Design review of a minibinder against a KEOPS complex subunit

The target is a KEOPS complex subunit from Candidatus Bathyarchaeota, or possibly one domain of it.

Target sequence: MKVEGKIEVKFRDGRVAEAVVRAVSPDNKPAPEGVTVETWRSRRKLLGLIKCSRGVETFLSTLDDLLSSVQTAERALEMLKGEARKG

Starting binder sequence: DATTYRIDLRADLSPERMRELGNRAAEILAEILRRRAGGGVVRIVRRTDGEPEPDAPPDRSSFRIAIVRDLANPRIVLAAPANGPFRFVLPQ

Modelled complex:
């Protein structure tokens, strides 16, 4: 019944990686009971570790939430940087 | 600008349940990548015992996700083309 997921998201820029990790890191740990989510940066990577003892559905929902948050944060940052640099 | 994703799963599940978990995780990531690519092609590639690894070269508007299943050590790795906006790598 225990599920563990290790997630790596490598960005092209360490500053993007740091900003994304900060945007998605749960300082208050709002995860459901039986779920832990940890995120951190290593060089240009966001690293994540999801451990879930509540079953497959809860693990998958947590994974979806994390990946969606990463995508949203990265997209917002790319819009800010890309538009400034296209000129 | 390429972002790559790698997801390694481990679970104490029967082989059938592990396959279901891996398929569902791959579908979640594929949907997320499809949205980012703006409707580009995302292909889910599954590996089972004895199945060869796909050789097709990627193009710029598409993604390929490799899912590696090992019943003795269940892992799922999602891989995308190196020249696309995302890249996933197989586990060592």
């Amino acid at each position: 019944m225990k599920v563990e997921g290790k997630i790596e998201v490598k960005f092209r820029d360490g500053r993007v990686a740091e900003a994304v990790v900060r945007a998605v890191s749960p300082d208050n740990k709002p995860a459901p009971e039986g779920v832990t989510v940890e995120t951190w940066r290593s060089r240009r990577k966001l690293l994540g570790l999801i451990k879930c003892s509540r079953g497959v559905e809860t693990f998958l929902s947590t994974l979806d939430d994390l990946l969606s948050s990463v995508q949203t944060a990265e997209r917002a940052l790319e819009m800010l940087k890309g538009e400034a640099r296209k000129g | 600008d390429a972002t790559t994703y790698r997801i390694d799963l481990r679970a104490d599940l029967s082989p059938e349940r592990m396959r279901e978990l891996g398929n569902r995780a791959a579908e979640i990531l594929a949907e997320i990548l499809r949205r980012r690519a703006g409707g580009g092609v995302v292909r889910i590639v599954r590996r089972t015992d004895g199945e060869p690894e796909p050789d097709a070269p990627p193009d710029r508007s598409s993604f390929r996700i490799a899912i590696v299943r090992d019943l003795a050590n269940p892992r799922i790795v999602l891989a995308a083309p190196a020249n696309g906006p995302f890249r996933f790598v197989l586990p060592q």

All structures and binding outcomes described here are computer predictions, not measurements.

Introduced into the starting design, which is the first baseline, Asp1 to Ser and Arg36 to Gln produce a predicted gain in binding. Binder residue 1, in a loop, only grazes target Arg12 in either form. On the binder's first helix, Arg36 lies against target Gln71 and Glu74 and forms salt bridges with Glu74 and Glu78, whereas Gln36 merely brushes target Gln71, Glu74 and Arg75. Losing salt bridges would ordinarily be a cost, so the contacts do not explain the gain. Both mutations enter the baseline.

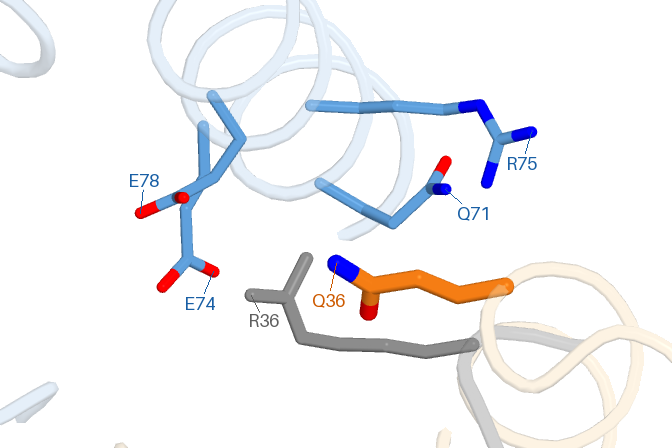
Binder Arg36 to Gln, with the old side chain in gray, the new one in orange, and target Gln71, Glu74, Arg75 and Glu78 in blue. In every panel, a dashed line is a polar contact in that particular model; a bond that most other predictions lack is treated as absent in the text.

The mutant combining Ala11 to Lys, Ile28 to Leu and Gln36 to Asp is predicted to underperform the baseline by a wide margin. In the baseline, Ala11 on the binder's first strand rests on target Val3, and Ile28 on the helix meets target Leu60 and Asp64. The mutant cannot be placed reliably, so its contacts are unknown. A long, charged lysine may fit poorly against Val3, and Asp36 may repel target Glu74, but neither effect is isolated.

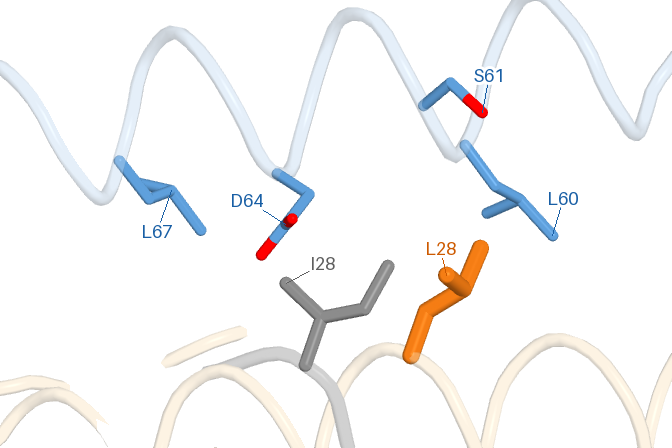
Binder Ile28 to Leu, with target Leu60, Ser61, Asp64 and Leu67.

Thr3 to Arg, Thr4 to Lys and Ile7 to Gln yield a binder modelled to grip the target far less firmly than the baseline. Beforehand, binder Thr3 skims target Lys10 and Phe11, Thr4 pairs its backbone with target Lys10, and binder Ile7 nestles against target Ile7 and Leu63. No dependable arrangement emerges afterward. A polar glutamine in that hydrophobic patch is a plausible cause, though the added positive charges near target Lys10 could also contribute.

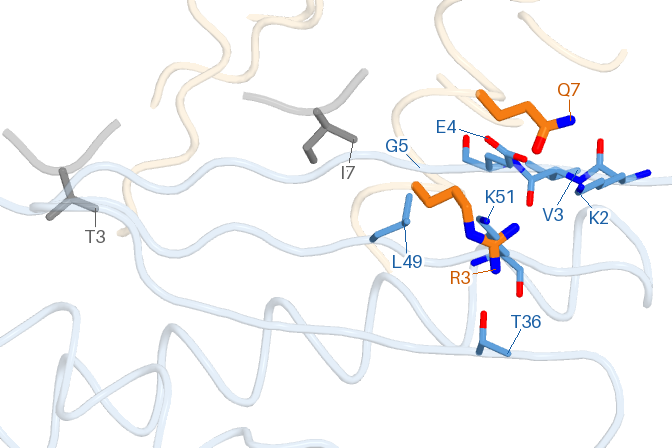
Binder Thr3 to Arg and Ile7 to Gln, overlaid on the baseline pose, with target residues including Lys2, Val3, Glu4 and Gly5.

Per the model, binding after Arg17 to His, Leu21 to Gly and Ile32 to Trp moves sharply downward from the baseline. All three lie on the binder's helix. Arg17 has no lasting target contact, but Leu21 covers target Phe59 and Leu60, and Ile32 sits against target Leu67, Ser68 and Gln71. The mutant's placement is uncertain. Glycine probably leaves a cavity and loosens the helix, while tryptophan may be too large for the space between the helices.

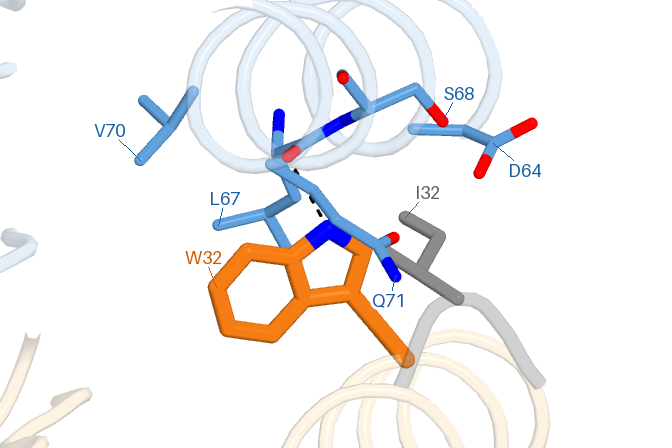
Binder Ile32 to Trp, with target Asp64, Leu67, Ser68, Val70 and Gln71.

Together, Arg10 to Tyr, Leu13 to Val and Arg24 to Phe weaken predicted affinity relative to the baseline. Binder Tyr10 keeps the backbone hydrogen bond with target Glu4 and adds packing against target Lys6, and Val13, like the leucine, touches target Met1. Binder Phe24 still meets target Leu60 but cannot make arginine's salt bridge with target Glu57. That loss may matter most, and new contacts elsewhere, including a salt bridge from binder Arg60 to target Glu4, do not rescue the mutant.

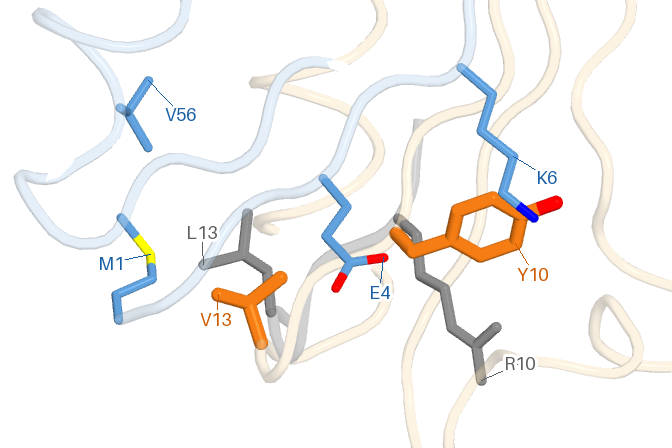
Binder Arg10 to Tyr and Leu13 to Val, with target Met1, Glu4, Lys6 and Val56.

One would expect the mutant with Tyr5 to Thr, Arg6 to Asn and Arg10 to Lys to bind more weakly than the baseline. The binder strand retains its backbone bonds to target Glu8 and Glu4, and Thr5 still reaches target Val9. Binder Asn6 trades arginine's packing against target Glu8 for a hydrogen bond. Since the pairing survives, the cost may lie in the smaller surface of threonine or the missing positive charge beside Glu8.

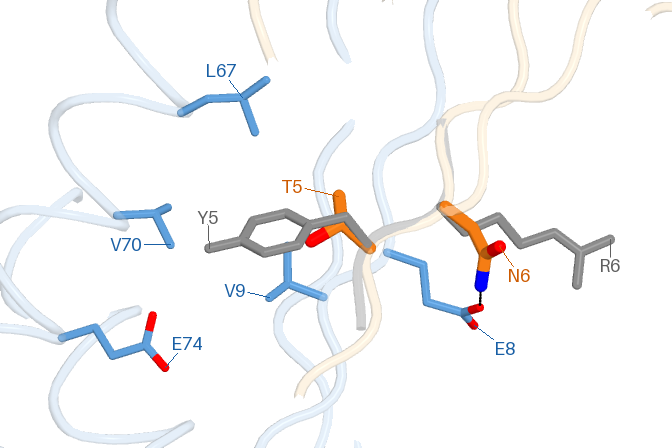
Binder Arg6 to Asn and Tyr5 to Thr, with target Glu8, Val9, Leu67, Val70 and Glu74.

Placed in the baseline, Arg10 to Gln, Ala11 to Glu and Ala25 to Met produce a large predicted loss in binding. Originally, binder Arg10 pairs with target Glu4 through the backbone, Ala11 meets target Val3, and Ala25 on the helix lies just within reach of target Leu60 and Leu63. The mutant has no trustworthy pose. The alanines may occupy tight spaces, and glutamate would also bring charge against a hydrophobic valine.

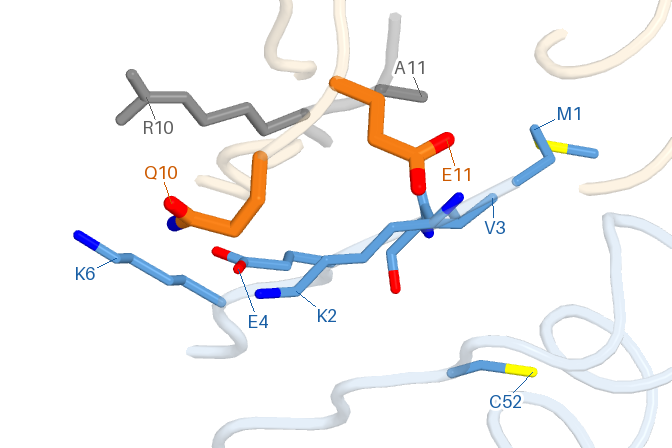
Binder Arg10 to Gln and Ala11 to Glu, overlaid on the baseline pose, with target residues including Met1, Lys2, Val3 and Glu4.

The pair Ile7 to Tyr and Ala25 to Phe falls far short of the baseline in computed binding. Binder Ile7 contacts target Ile7 and Leu63, and binder Ala25 approaches that same leucine from the helix. The model cannot settle where the mutant sits. Aromatic rings arriving from both strand and helix may overfill this part of the interface, despite its hydrophobic character.

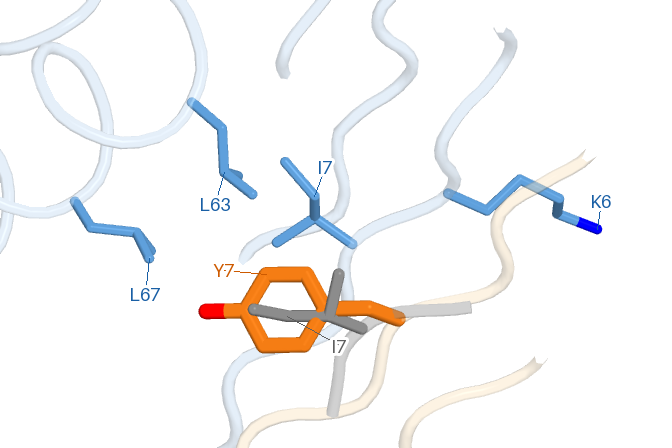
Binder Ile7 to Tyr, with target Lys6, Ile7, Leu63 and Leu67.

Arg43 to Asn and Gly84 to Pro give a binder predicted to hold the target about as firmly as the baseline. Position 43 is on the binder's second strand and position 84 is in a loop. Neither steadily engages the target before or after, which fits the neutral result. The mutations are not carried forward.

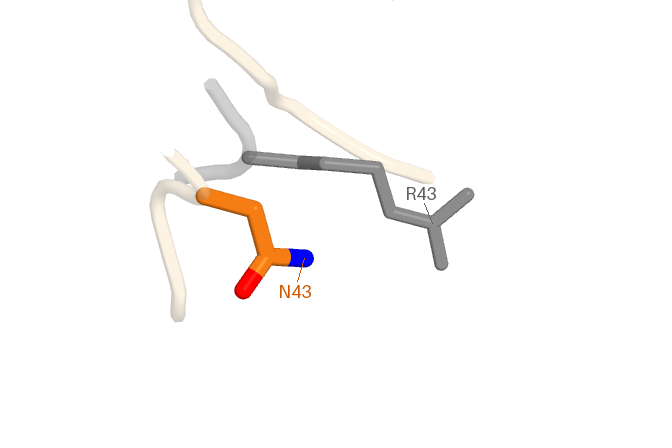
Binder Arg43 to Asn, with no target residue close enough to draw.

With Leu21 to Gln and Ile32 to Arg, modelled binding drops far below the baseline. The original helix residues cover target Phe59 and Leu60 at one end and target Leu67, Ser68 and Gln71 at the other. No reliable complex is available to inspect for the mutant. Polar and charged groups are costly to bury, so these replacements probably suit the hydrophobic face of the target helix poorly.

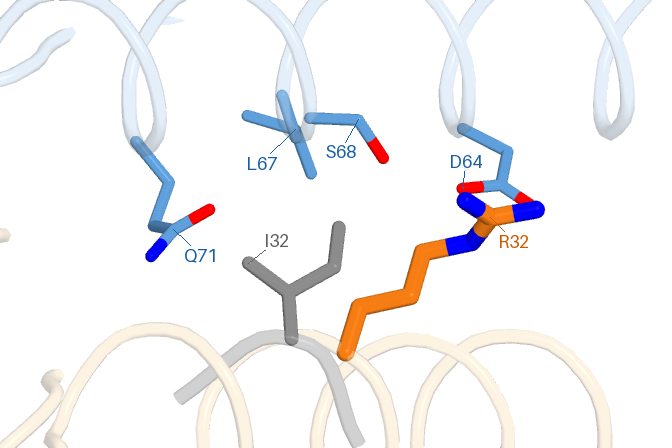
Binder Ile32 to Arg, overlaid on the baseline pose, with target Asp64, Leu67, Ser68 and Gln71.

Asp8 to Tyr with Ile28 to Lys lowers predicted affinity compared with the baseline. Binder Tyr8 preserves the backbone bond with target Lys6 and also leans against that residue. Binder Lys28 stays beside target Asp64 but gives up isoleucine's contact with target Leu60, and no salt bridge appears in return. The lost hydrophobic packing seems the likelier cause, although the mutations are not tested separately.

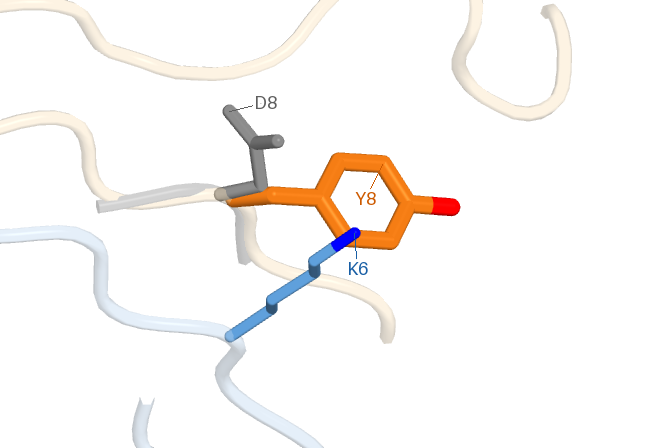
Binder Asp8 to Tyr, with target Lys6.

The mutant carrying Ala2 to Ile, Ser62 to Thr and Pro74 to Arg is expected to bind more tightly than the baseline. Binder residue 2 only brushes target Lys10 either way, and residues 62, on the third strand, and 74, in a loop, make no persistent target contact. Packing between binder Ile7 and target Ile7 actually drops out, so the contacts leave the improvement unexplained. This mutant becomes the baseline.

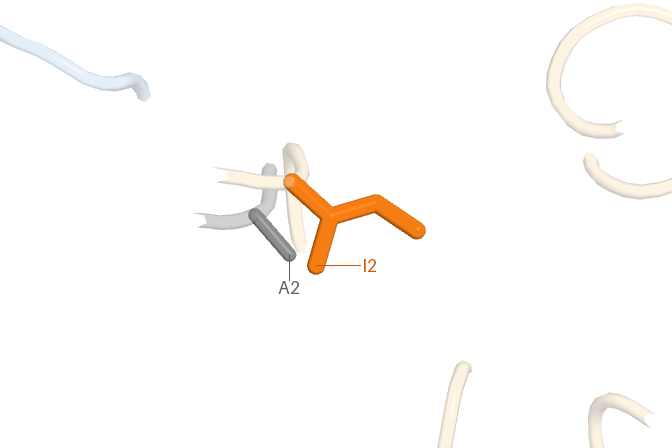
Binder Ala2 to Ile, with no target residue near enough to show.

Added to that baseline, Asn23 to Gln, Arg46 to Ala and Ile76 to Val produce a gain in predicted binding. They sit on the binder's first helix, second strand and fourth strand respectively, and neither the old nor the new residues hold a contact with the target. An indirect effect through the binder's fold is possible, but the interface offers no explanation. All three are carried forward.

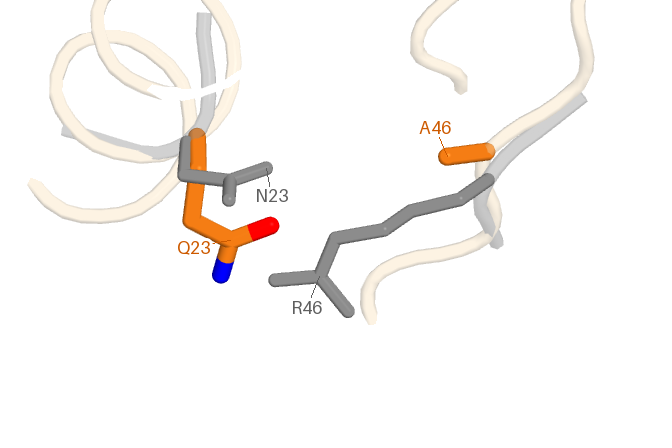
Binder Asn23 to Gln and Arg46 to Ala, with no target residue within drawing range.

The combination of Ser1 to Arg and Ala11 to Lys is predicted to underperform the new baseline severely. Binder Ser1 lightly touches target Arg12 and Arg44, where an arginine could be repelled, and Ala11 rests on target Val3. The mutant's binding geometry is unresolved. Lys11 has now accompanied a large loss with different partner mutations, which points toward position 11 without isolating it.

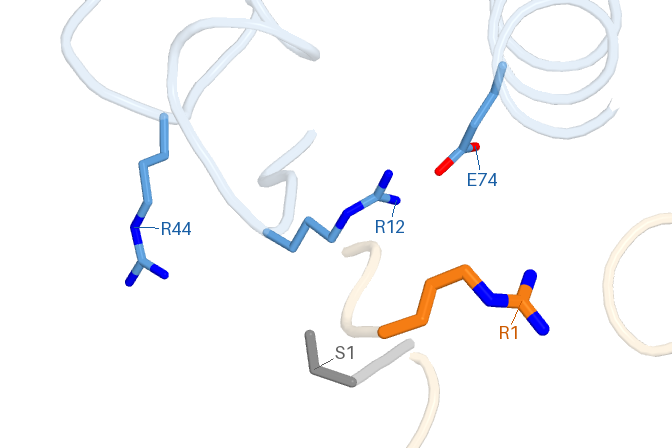
Binder Ser1 to Arg, with target Arg12, Arg44 and Glu74.

Arg47 to Glu and Asn83 to Asp yield a binder whose computed grip on the target roughly equals the baseline's. These second-strand and loop positions lack steady target contacts in both designs, so added negative charge appears to be tolerated there. The baseline stays as it is.

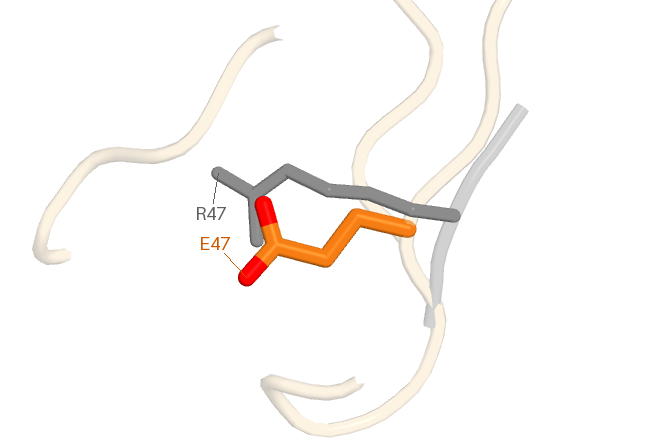
Binder Arg47 to Glu, with no target residue close enough to appear.

According to the model, Ala11 to Asp, Leu21 to Ile and Ile32 to His move binding downward from the baseline. Binder Asp11 still contacts target Val3, so a charge here does not always prevent docking. Binder Ile21 meets target Val3 and Val56 instead of Phe59 and Leu60. Binder His32 keeps the contact with target Leu67 and a backbone hydrogen bond to Gln71, shifts its packing from Gln71 to Ser68, and adds a hydrogen bond to target Asp64. Elsewhere, binder Thr3 stops packing against target Glu74. Withdrawal from Phe59 and Leu60, along with a charge beside Val3, plausibly outweighs the new bond.

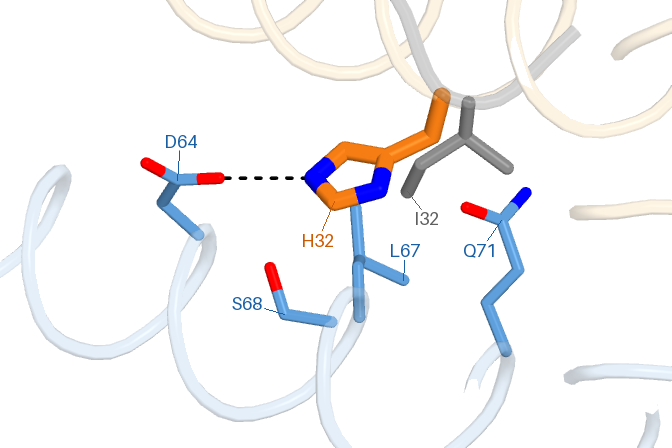
Binder Ile32 to His, with target Asp64, Leu67, Ser68 and Gln71.

One would expect Thr4 to Trp, Tyr5 to Val and Arg10 to Asn to give weaker binding than the baseline. The backbone bonds to target Lys10 and Glu4 persist, and binder Trp4 spreads across target Glu8, Lys10 and Lys45. Binder Val5 keeps target Val9 but, unlike tyrosine, does not reach target Leu67. The binder's N-terminus also changes its hold: Ser1 pairs with target Arg12 and Ile2 meets target Val9 and Phe11, while Thr3 loses target Phe11 and Glu74. The losses at binder positions 3 and 5 may count for more than the additions.

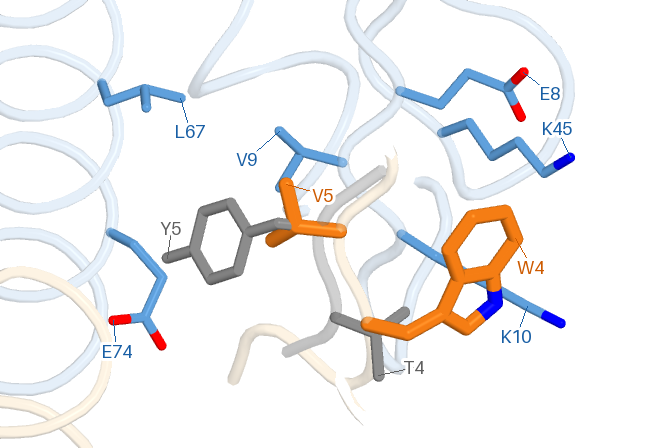
Binder Thr4 to Trp and Tyr5 to Val, with target Glu8, Val9, Lys10, Lys45, Leu67 and Glu74.

The best design overall is the baseline established by Asn23 to Gln, Arg46 to Ala and Ile76 to Val, which also carries Asp1 to Ser, Arg36 to Gln, Ala2 to Ile, Ser62 to Thr and Pro74 to Arg. It is predicted to bind far better than the start, and its interface is modelled with confidence.

Final binder sequence: SITTYRIDLRADLSPERMRELGQRAAEILAEILRRQAGGGVVRIVARTDGEPEPDAPPDRSTFRIAIVRDLANRRVVLAAPANGPFRFVLPQ

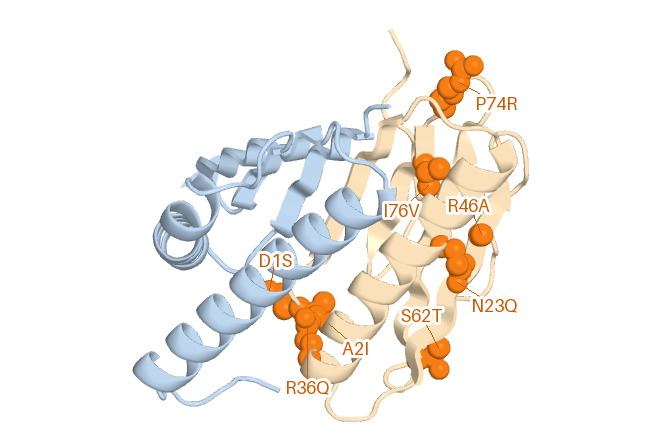
The final complex, with the target in pale blue, the binder in pale orange, and side chains that differ from the start as orange spheres.

The predictions favor a binder that pairs a strand with the target's first strand and lays a helix against the neighboring target helix. Binder positions 4, 6, 8 and 10 supply backbone hydrogen bonds to target Lys10, Glu8, Lys6 and Glu4, but several weaker-scoring mutants keep that pairing, so side chains appear to matter too. The preferred strand has Tyr5 spanning target Val9 and Leu67, a medium aliphatic Ile7 against target Ile7 and Leu63, Leu9 on target Phe59, and a small Ala11 against target Val3. On either side, binder Thr3 engages target Phe11 and Glu74, and Leu13 meets target Met1 and Val56.

On the binder helix, the predictions favor aliphatic Leu21, Ile28 and Ile32 over target Phe59, Leu60 and Leu67, a positive Arg24 beside target Glu57, and a small residue at 25. They disfavor charge at binder position 11, polar or aromatic replacements at 7 and 32, glycine or glutamine at 21, lysine at 28, and added bulk at 25, though each warning rests on mutations made in combination. All the predicted gains come from keeping this core intact while changing residues at its edge or away from the target.